Side-chain chemistry of a minibinder against Mini-ribonuclease 3

A largely helical surface rich in charged and polar side chains poses a difficult problem for a binder, because each group it covers must be compensated for the water it loses. The site considered here, on Mini-ribonuclease 3 from Bacillus cereus, is such a surface, with arginines, glutamates and histidines interspersed among a few nonpolar residues. Every structure and outcome below reflects a computed view of the interface, and none is a laboratory measurement.

The target sequence is: MIDAKQLNSLALAYMGDAVYEQYIRYHLLQKGKVRPNQLHRLGTSFVSAKAQAKVVYHLLETAFLTEEEEAVLRRGRNANSGTVPKNTDVQTYRHSTAFEALIGYHHLLNNRERLDEIVYKAIAVLEEQEGGTSS

The starting minibinder, of 91 residues, is: QDDDDNYYKPYYLDKKDKNGKLIAQVEIVQHGNKFLLLPPMFYSKFDKNGEIKGFFYIEDYPEDEVSEESKKIYEEMLEIGKEKIEELKNQ

A model of the two together, with the target as the first chain:
């Protein structure tokens, strides 16, 4: 499968936004969260620019990503959407766009196993693994 | 609040030319005792008022489109980032 030449990082992030949202919605429903205000509030804690930037830093710190995936992040950080969300600093927004581009990249290549790995890692990071003690 | 092991603290370090014009930036990220050094970014375009209009990463361009000057600045930015990391470690 060869669609990686879809070089437009904004298009990757556009798709990745929807794909990641779908994973998060499914995750919340799996946990029994069905009230609208609860779904909205909890969903925002996963999909906000700040949340996604935190995930990016964690993935880089733990060397979770391949060189190819890190290149996708760099290109996504340089994507110019023309609009930064209110009350979000520019660098945080650039990191969040990079994360979504990574999700879109794997989705469009049909790398479902790797996509699952990355998304469930993001969920684990954001649900606060509490710096858990290793065993 | 600030005791969260997942707290990531970024630092942004700019390089300017002799006239004070921004050339490049490197980002480092501190998480406790660990540090990340991210690939340097170049300021690529400025408007009539001198405001930033664009950025690029060397890694995103064919090698023959990247000047030797840019490659040299890239290495300088990595050293600037490494020096900041050492400074933070010695606090």
């Amino acid at each position: 499968m060869i669609d990686a030449k879809q070089l437009n990082s904004l298009a990757l992030a556009y798709m990745g936004d929807a794909v990641y949202e779908q994973y998060i919605r499914y995750h919340l429903l799996q946990k029994g969260k069905v009230r609208p205000n609860q779904l909205h509030r909890l969903g925002t804690s996963f999909v906000s620019a700040k949340a996604q930037a935190k995930v990016v830093y964690h993935l880089l710190e733990t060397a979770f990503l391949t060189e190819e995936e890190e290149a996708v992040l760099r290109r996504g950080r340089n994507a110019n959407s023309g609009t930064v969300p209110k009350n979000t600093d520019v660098q945080t927004y650039r990191h969040s766009t990079a994360f979504e581009a990574l999700i879109g990249y794997h989705h469009l290549l049909n790398n479902r196993e790797r996509l699952d790995e990355i998304v469930y890692k993001a969920i684990a990071v954001l649900e606060e693994q509490e710096g858990g003690t290793s065993s | 609040q600030d005791d969260d092991d997942n707290y990531y603290k970024p630092y942004y370090l700019d390089k300017k030319d002799k006239n004070g014009k921004l050339i490049a930036q490197v980002e480092i990220v501190q998480h406790g005792n660990k540090f990340l050094l991210l690939p340097p970014m170049f300021y690529s375009k400025f408007d009539k008022n001198g405001e930033i209009k664009g950025f690029f990463y060397i890694e995103d361009y064919p090698e023959d489109e990247v000047s030797e000057e840019s490659k040299k600045i890239y290495e300088e930015m990595l050293e600037i980032g490494k020096e900041k990391i050492e400074e933070l470690k010695n606090q």

The binder meets the site with strands and loops. Its Tyr8, Val29, His31 and Leu36 gather around the target helix spanning Lys54 to Glu61, while its Glu27 hydrogen bonds to target Tyr57 and His95. The binder's own Tyr57 lies against target Arg74 and Asn78. Each round mutates the running best, initially this starting design.

Round 1 makes the loop mutations D4E and Y8A. Binder Asp4 forms a salt bridge with target Lys54, and binder Tyr8 rests against target Lys54, Tyr57, His58 and Glu61, hydrogen bonding to the last two. After these mutations, the predicted affinity is far lower. No reliable binding geometry emerges, plausibly because alanine supplies neither the ring surface nor the hydroxyl of tyrosine, although D4E may contribute.

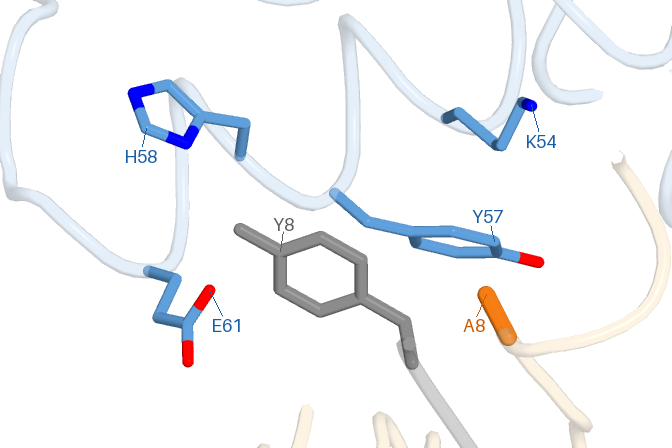
Y8A is shown with target Lys54, Tyr57, His58 and Glu61, with the old side chain gray, the new one orange and target residues blue. Only one of the repeated predictions is pictured each time, with dashes for its possible hydrogen bonds; the text follows the consensus of the predictions, so the two can differ.

Round 2 combines Y8Q, P10E, P39E and Y57D. Besides the Tyr8 contacts, this involves binder Pro10, which grazes target Tyr57, and binder Tyr57, which hydrogen bonds to target Arg77. Binder Pro39 has no stable partner. The mutations render the binder far less potent in the prediction, and its placement becomes uncertain. Removing two interfacial rings is a likely cause.

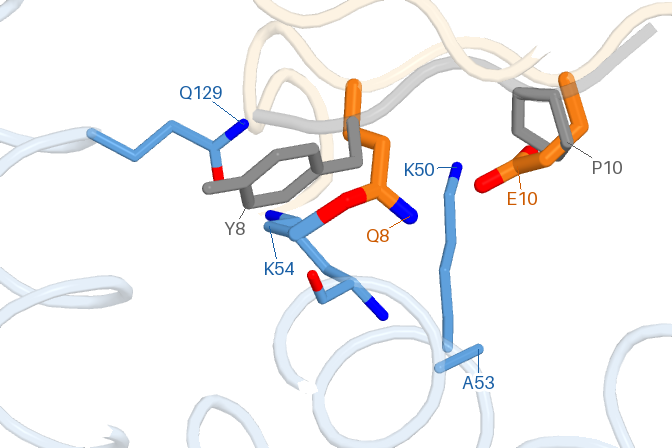
Y8Q and P10E appear with target Lys50, Ala53, Lys54 and Gln129, with the old binder superimposed on the new pose.

Round 3 introduces Y12F, K53L and F55M in the strands. Binder Tyr12 leans on target Gln91, binder Phe55 makes a backbone hydrogen bond to target Asn78, and binder Lys53 has no lasting contact. Of the running best and this variant, the better predicted binder is the variant, which is carried forward. Its Phe12 retains the contact, suggesting that the hydroxyl is dispensable, and its Met55 settles against target Asn78 and Arg94. The gain cannot be assigned to one mutation.

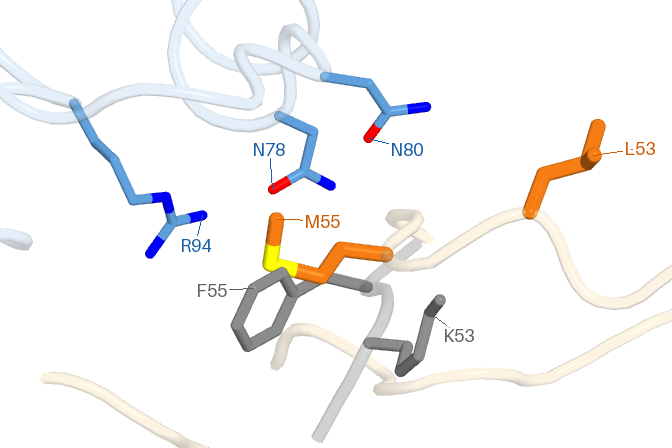
F55M and K53L are shown with target Asn78, Asn80 and Arg94.

Round 4 applies E59V and D60N to a binder loop where Glu59 lies against target Arg74 and binder Asp60 forms a salt bridge with it. The predicted effect on binding is unfavorable. The binder shifts, its Asn60 meets target Arg75 and Asn78, and its Tyr57 loses target Arg74 and Arg77. Removing both carboxylates probably weakens the attraction to this arginine patch.

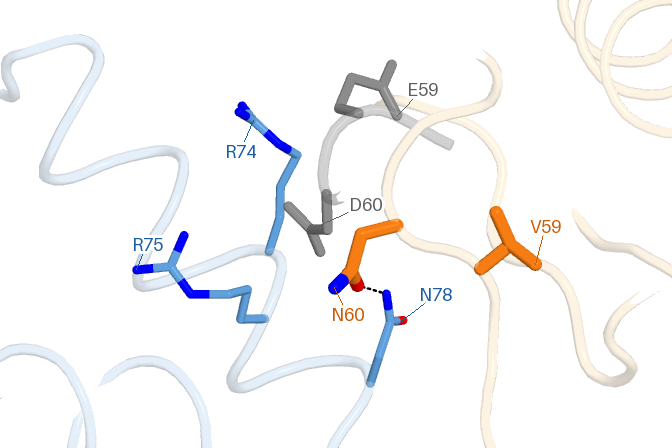
D60N and E59V are shown with target Arg74, Arg75 and Asn78.

Round 5 pairs M55S with D60N, altering the methionine beside target Asn78 and Arg94 and the aspartate paired with target Arg74. After both mutations, the computed affinity is about the same, and neither is kept. Binder Ser55 hydrogen bonds to target Asn78, and binder Asn60 to target Arg74. Polar contacts apparently compensate, which points to E59V, or the combined loss of charge, as the liability in round 4.

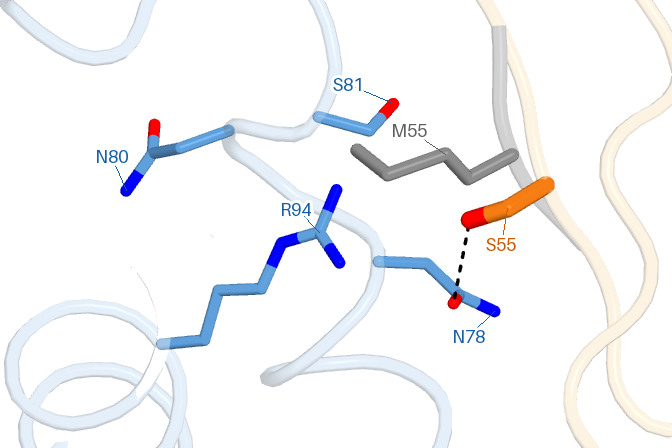
M55S is shown with target Asn78, Asn80, Ser81 and Arg94.

Round 6 joins Y8A to the strand mutations Q25S, H31D and M41V. Binder Tyr8 covers its helical patch, binder Gln25 and His31 hydrogen bond to target Gln91 and Glu61 respectively, and binder Met41 contacts target Arg94. The set renders the binder less potent, as modelled. In a shifted pose, binder Ala8 reaches only target Tyr57, binder Ser25 disengages, and binder Asp31 pairs with target Lys54. Shorter side chains and repulsion from target Glu61 could explain the rearrangement.

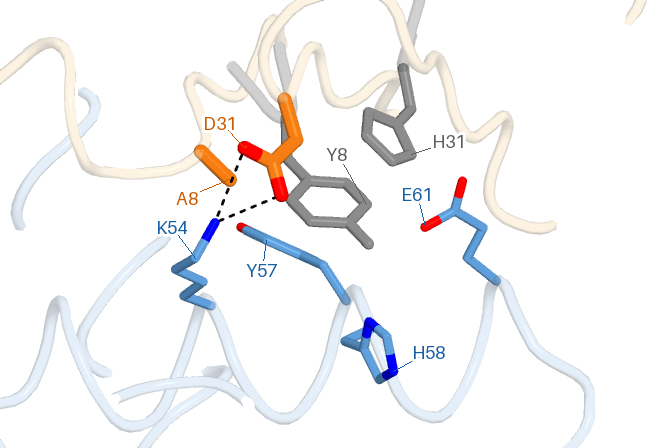
Y8A and H31D are shown with target Lys54, Tyr57, His58 and Glu61.

Round 7 makes H31Y, K34R, M41H and Y57W. Binder His31 and Lys34 both engage target Glu61, binder Met41 meets target Arg94, and binder Tyr57 occupies the arginine patch. Of the two designs, the running best is predicted to bind far better. The variant cannot be placed with confidence. Its larger rings may fit poorly, but the contacts identify no single cause.

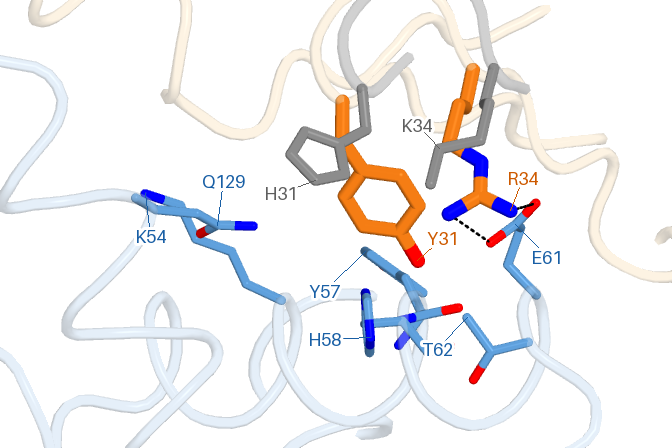
H31Y and K34R appear with target Lys54, Tyr57, His58, Glu61, Thr62 and Gln129, with the old binder superimposed on the new pose.

Round 8 introduces Y8L and H31K, replacing residues that both hydrogen bond to target Glu61. The computed effect on binding is strongly unfavorable, and no dependable pose results. Leucine is nonpolar but lacks a flat ring and a hydroxyl, so hydrophobicity alone may be insufficient at binder position 8.

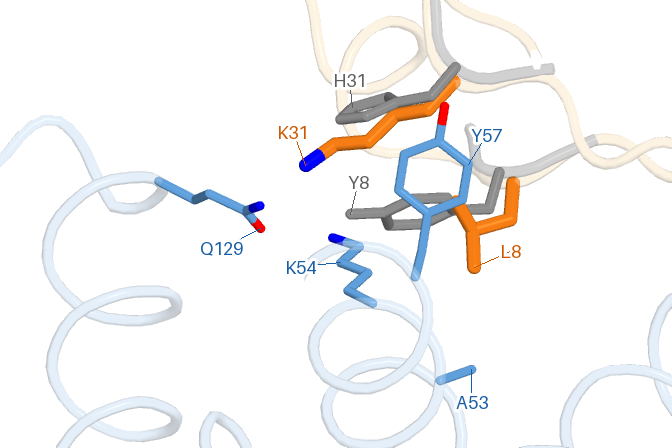
Y8L and H31K appear with target Ala53, Lys54, Tyr57 and Gln129, with the old binder superimposed on the new pose.

Round 9 combines D4Q, D5T, Q25T and D60Y. Binder Asp4 now lacks a steady partner, while binder Asp5 has a backbone hydrogen bond to target Lys54. Binder Gln25 and Asp60 engage target Gln91 and Arg74 respectively. After these mutations, the expected affinity is far lower, with no well-defined complex. Stripping three acids from a binder that faces lysine and arginines may be responsible.

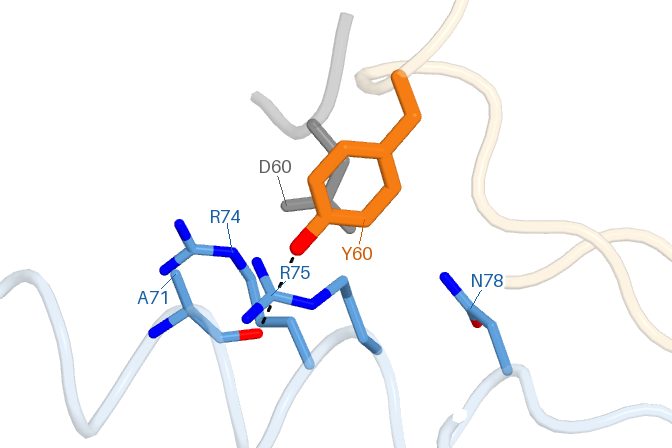
D60Y is shown with target Ala71, Arg74, Arg75 and Asn78.

Round 10 makes Y7E, A24G, P39E and F46Y. Among the binder residues replaced, only the loop residue Pro39 reaches the target, brushing its Arg74. The mutations render the binder more potent in the prediction, and all four are kept. Binder Glu39 lies against target Arg74, whose salt bridge passes from binder Asp60 to Glu59, and binder Leu38 gains contact with target Leu60. Extra negative charge near the arginines plausibly helps, although P39E is not isolated and did not rescue round 2.

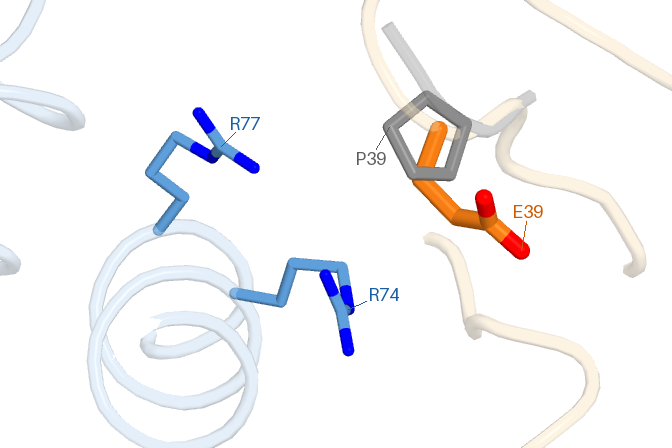
P39E is shown with target Arg74 and Arg77.

Round 11 introduces H31K, M41L and Y61K. Binder His31 hydrogen bonds to target Glu61, binder Met41 rests on target Arg94, and binder Tyr61 has no stable contact. Of the running best and the variant, neither is the clearly better predicted binder, so the running best stands. Binder Lys31 forms a salt bridge with target Glu61, apparently a fair exchange, while binder Leu41 only skims the surface. This tolerance implicates Y8L in round 8.

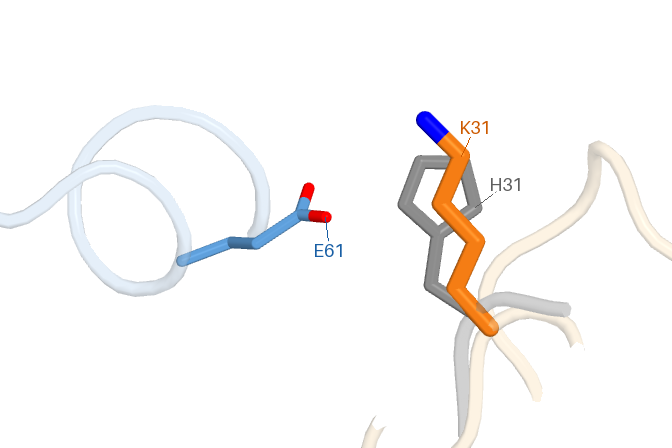
H31K is shown with target Glu61.

Round 12 makes L36Q, E39Q and M41Q. The binder's strand residue Leu36 sits against target Leu60 and Glu61, and its Glu39 and Met41 against target Arg74 and Arg94 respectively. The modelled effect on binding is strongly unfavorable, leaving the binder's position unresolved. A polar amide probably suits target Leu60 poorly, and the lost charge may add to the cost.

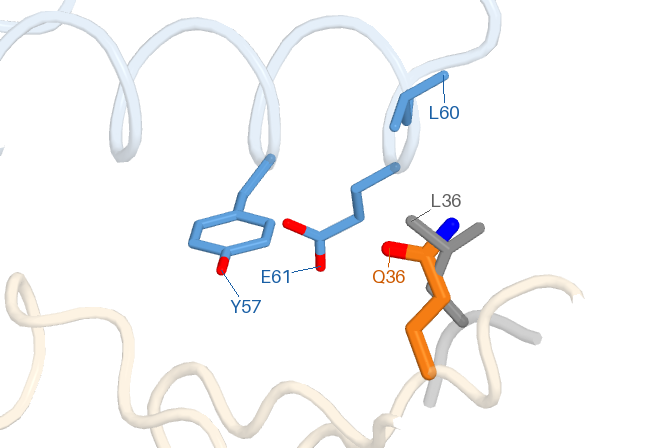
L36Q is shown with target Tyr57, Leu60 and Glu61.

Round 13 combines F12S, E39Q and Y57W. Binder Phe12 contacts target Gln91, while binder Glu39 and Tyr57 both touch target Arg74. After these mutations, the predicted affinity is lower. Binder Ser12 hydrogen bonds to target Gln91, but the pose moves, binder Trp57 finds no steady partner, and binder Leu36 and Leu38 leave target Leu60. New hydrogen bonds seemingly fail to repay the lost packing and the broken salt bridge from binder Glu59 to target Arg74.

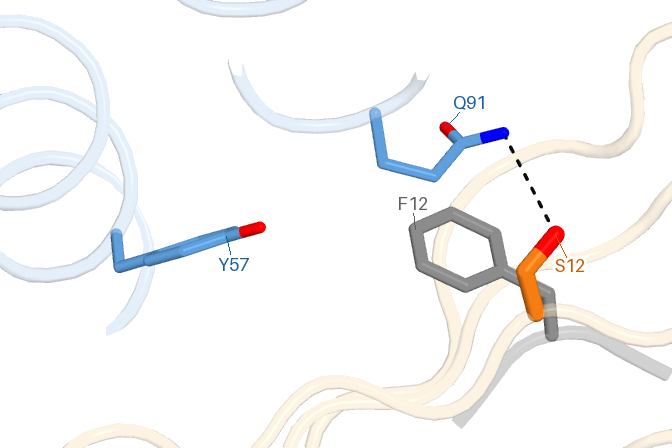
F12S is shown with target Tyr57 and Gln91.

Round 14 applies N6D, Y8Q, E39Y and Y57Q to the loops. Binder Asn6 grazes target Lys54 and Gln129, binder Tyr8 lies on its helical patch, and binder Glu39 and Tyr57 adjoin target Arg74. The set is predicted to render the binder far less potent. No trustworthy arrangement remains, perhaps because the helical and arginine patches are disturbed together.

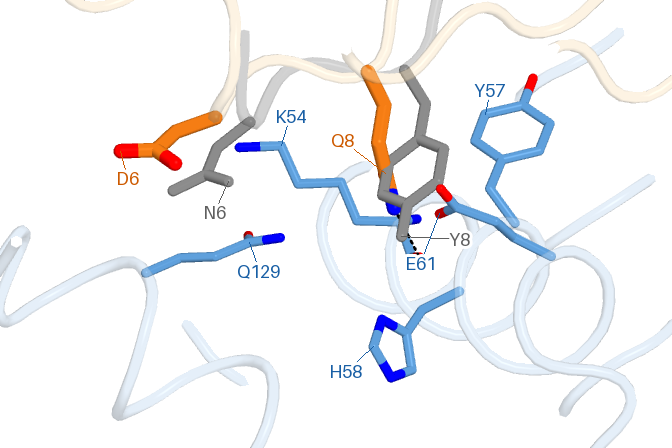
Y8Q and N6D are shown with target Lys54, Tyr57, His58, Glu61 and Gln129.

Round 15 makes H31K, F42I, S44D and L78K. Of the original residues, only binder His31 has a steady partner, target Glu61. Neither the variant nor the running best is appreciably better in predicted binding, and the mutations are dropped. Binder Lys31 again pairs with target Glu61, supporting the inference that either histidine or lysine can serve this carboxylate.

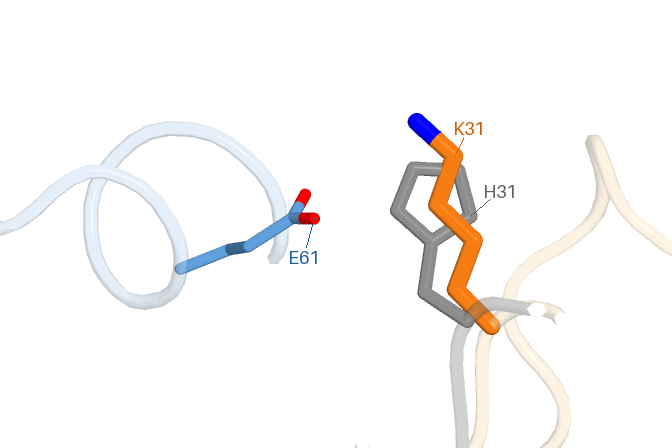
H31K is shown beside target Glu61.

Round 16 introduces Y8K, Q25S and Y57E. Binder Tyr8 still spans target Lys54 to Glu61, binder Gln25 lightly contacts target Gln91, and binder Tyr57 meets target Arg74. The expected effect on binding is strongly unfavorable, with no convincing pose. Although each new charge has a potential partner nearby, charge apparently cannot replace the two tyrosines.

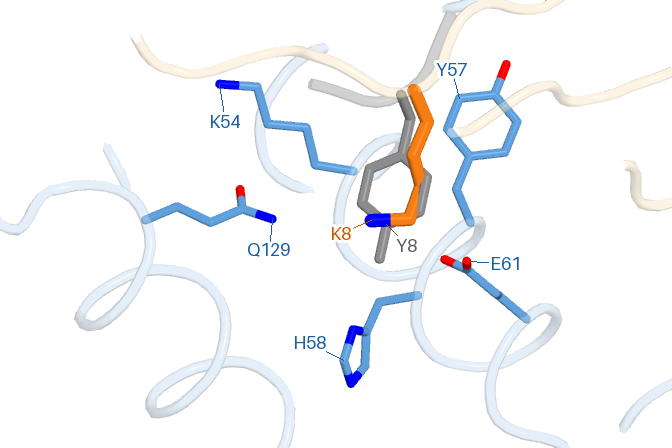
Y8K is shown with target Lys54, Tyr57, His58, Glu61 and Gln129.

Round 17 pairs N33K with M41L. The binder's loop residue Asn33 has no stable contact, and its Met41 lies against target Arg94. After these mutations, the predicted affinity is higher, and both are kept. Binder Lys33 remains unengaged, and binder Leu41 only brushes target Asn78, Pro85 and Arg94. Elsewhere, binder Gln25 hydrogen bonds to the backbone of target Pro85, and binder Glu39 replaces Glu59 in the salt bridge to target Arg74, despite approaching the like-charged target Glu70. The benefit may be indirect, since local contacts do not explain it and the set containing M41L in round 11 brought no gain.

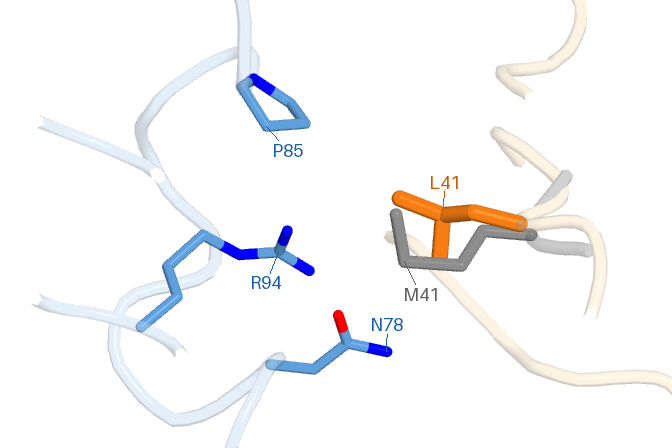
M41L is shown with target Asn78, Pro85 and Arg94.

The round 17 design is the best overall, carrying Y7E, Y12F, A24G, N33K, P39E, M41L, F46Y, K53L and F55M. It is predicted to bind far better than the starting design, and its interface is modelled with confidence.

Its sequence is: QDDDDNEYKPYFLDKKDKNGKLIGQVEIVQHGKKFLLLEPLFYSKYDKNGEILGMFYIEDYPEDEVSEESKKIYEEMLEIGKEKIEELKNQ

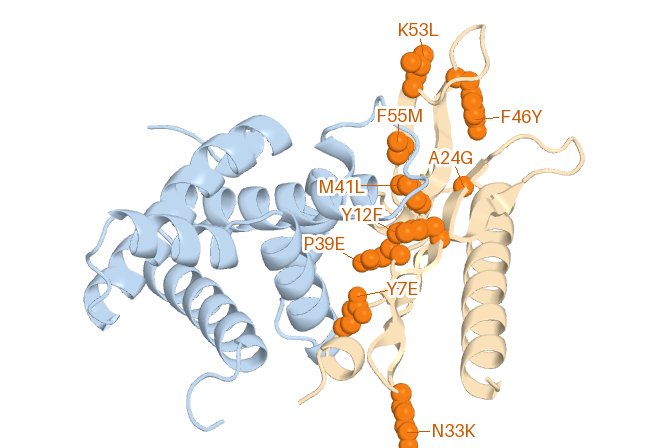
The whole final complex is shown with the target pale blue, the binder pale orange and side chains that differ from the start as orange spheres.

Along the target helix from Lys54 to Glu61, the predictions favor packing combined with hydrogen bonding. This means tyrosine at binder position 8, leucines at 36 and 38 against target Leu60, and histidine or lysine at 31 for target Glu61. Binder Glu27 and Val29 also contact this helix, though neither is varied. At target Arg74 and Arg77, they favor binder Tyr57 accompanied by acids at 39, 59 and 60. Binder Phe12 and Gln25 serve target Gln91, while binder positions 41 and 55 allow some latitude, accepting methionine or leucine and methionine or serine respectively.

The predictions disfavor designs that replace binder Tyr8 or Tyr57, make Leu36 polar, set an acid at position 31 or strip several acids from the loops. Because every round changes several residues, these preferences remain inferences, best supported for the two tyrosines, where varied replacements consistently accompany weaker predicted binding.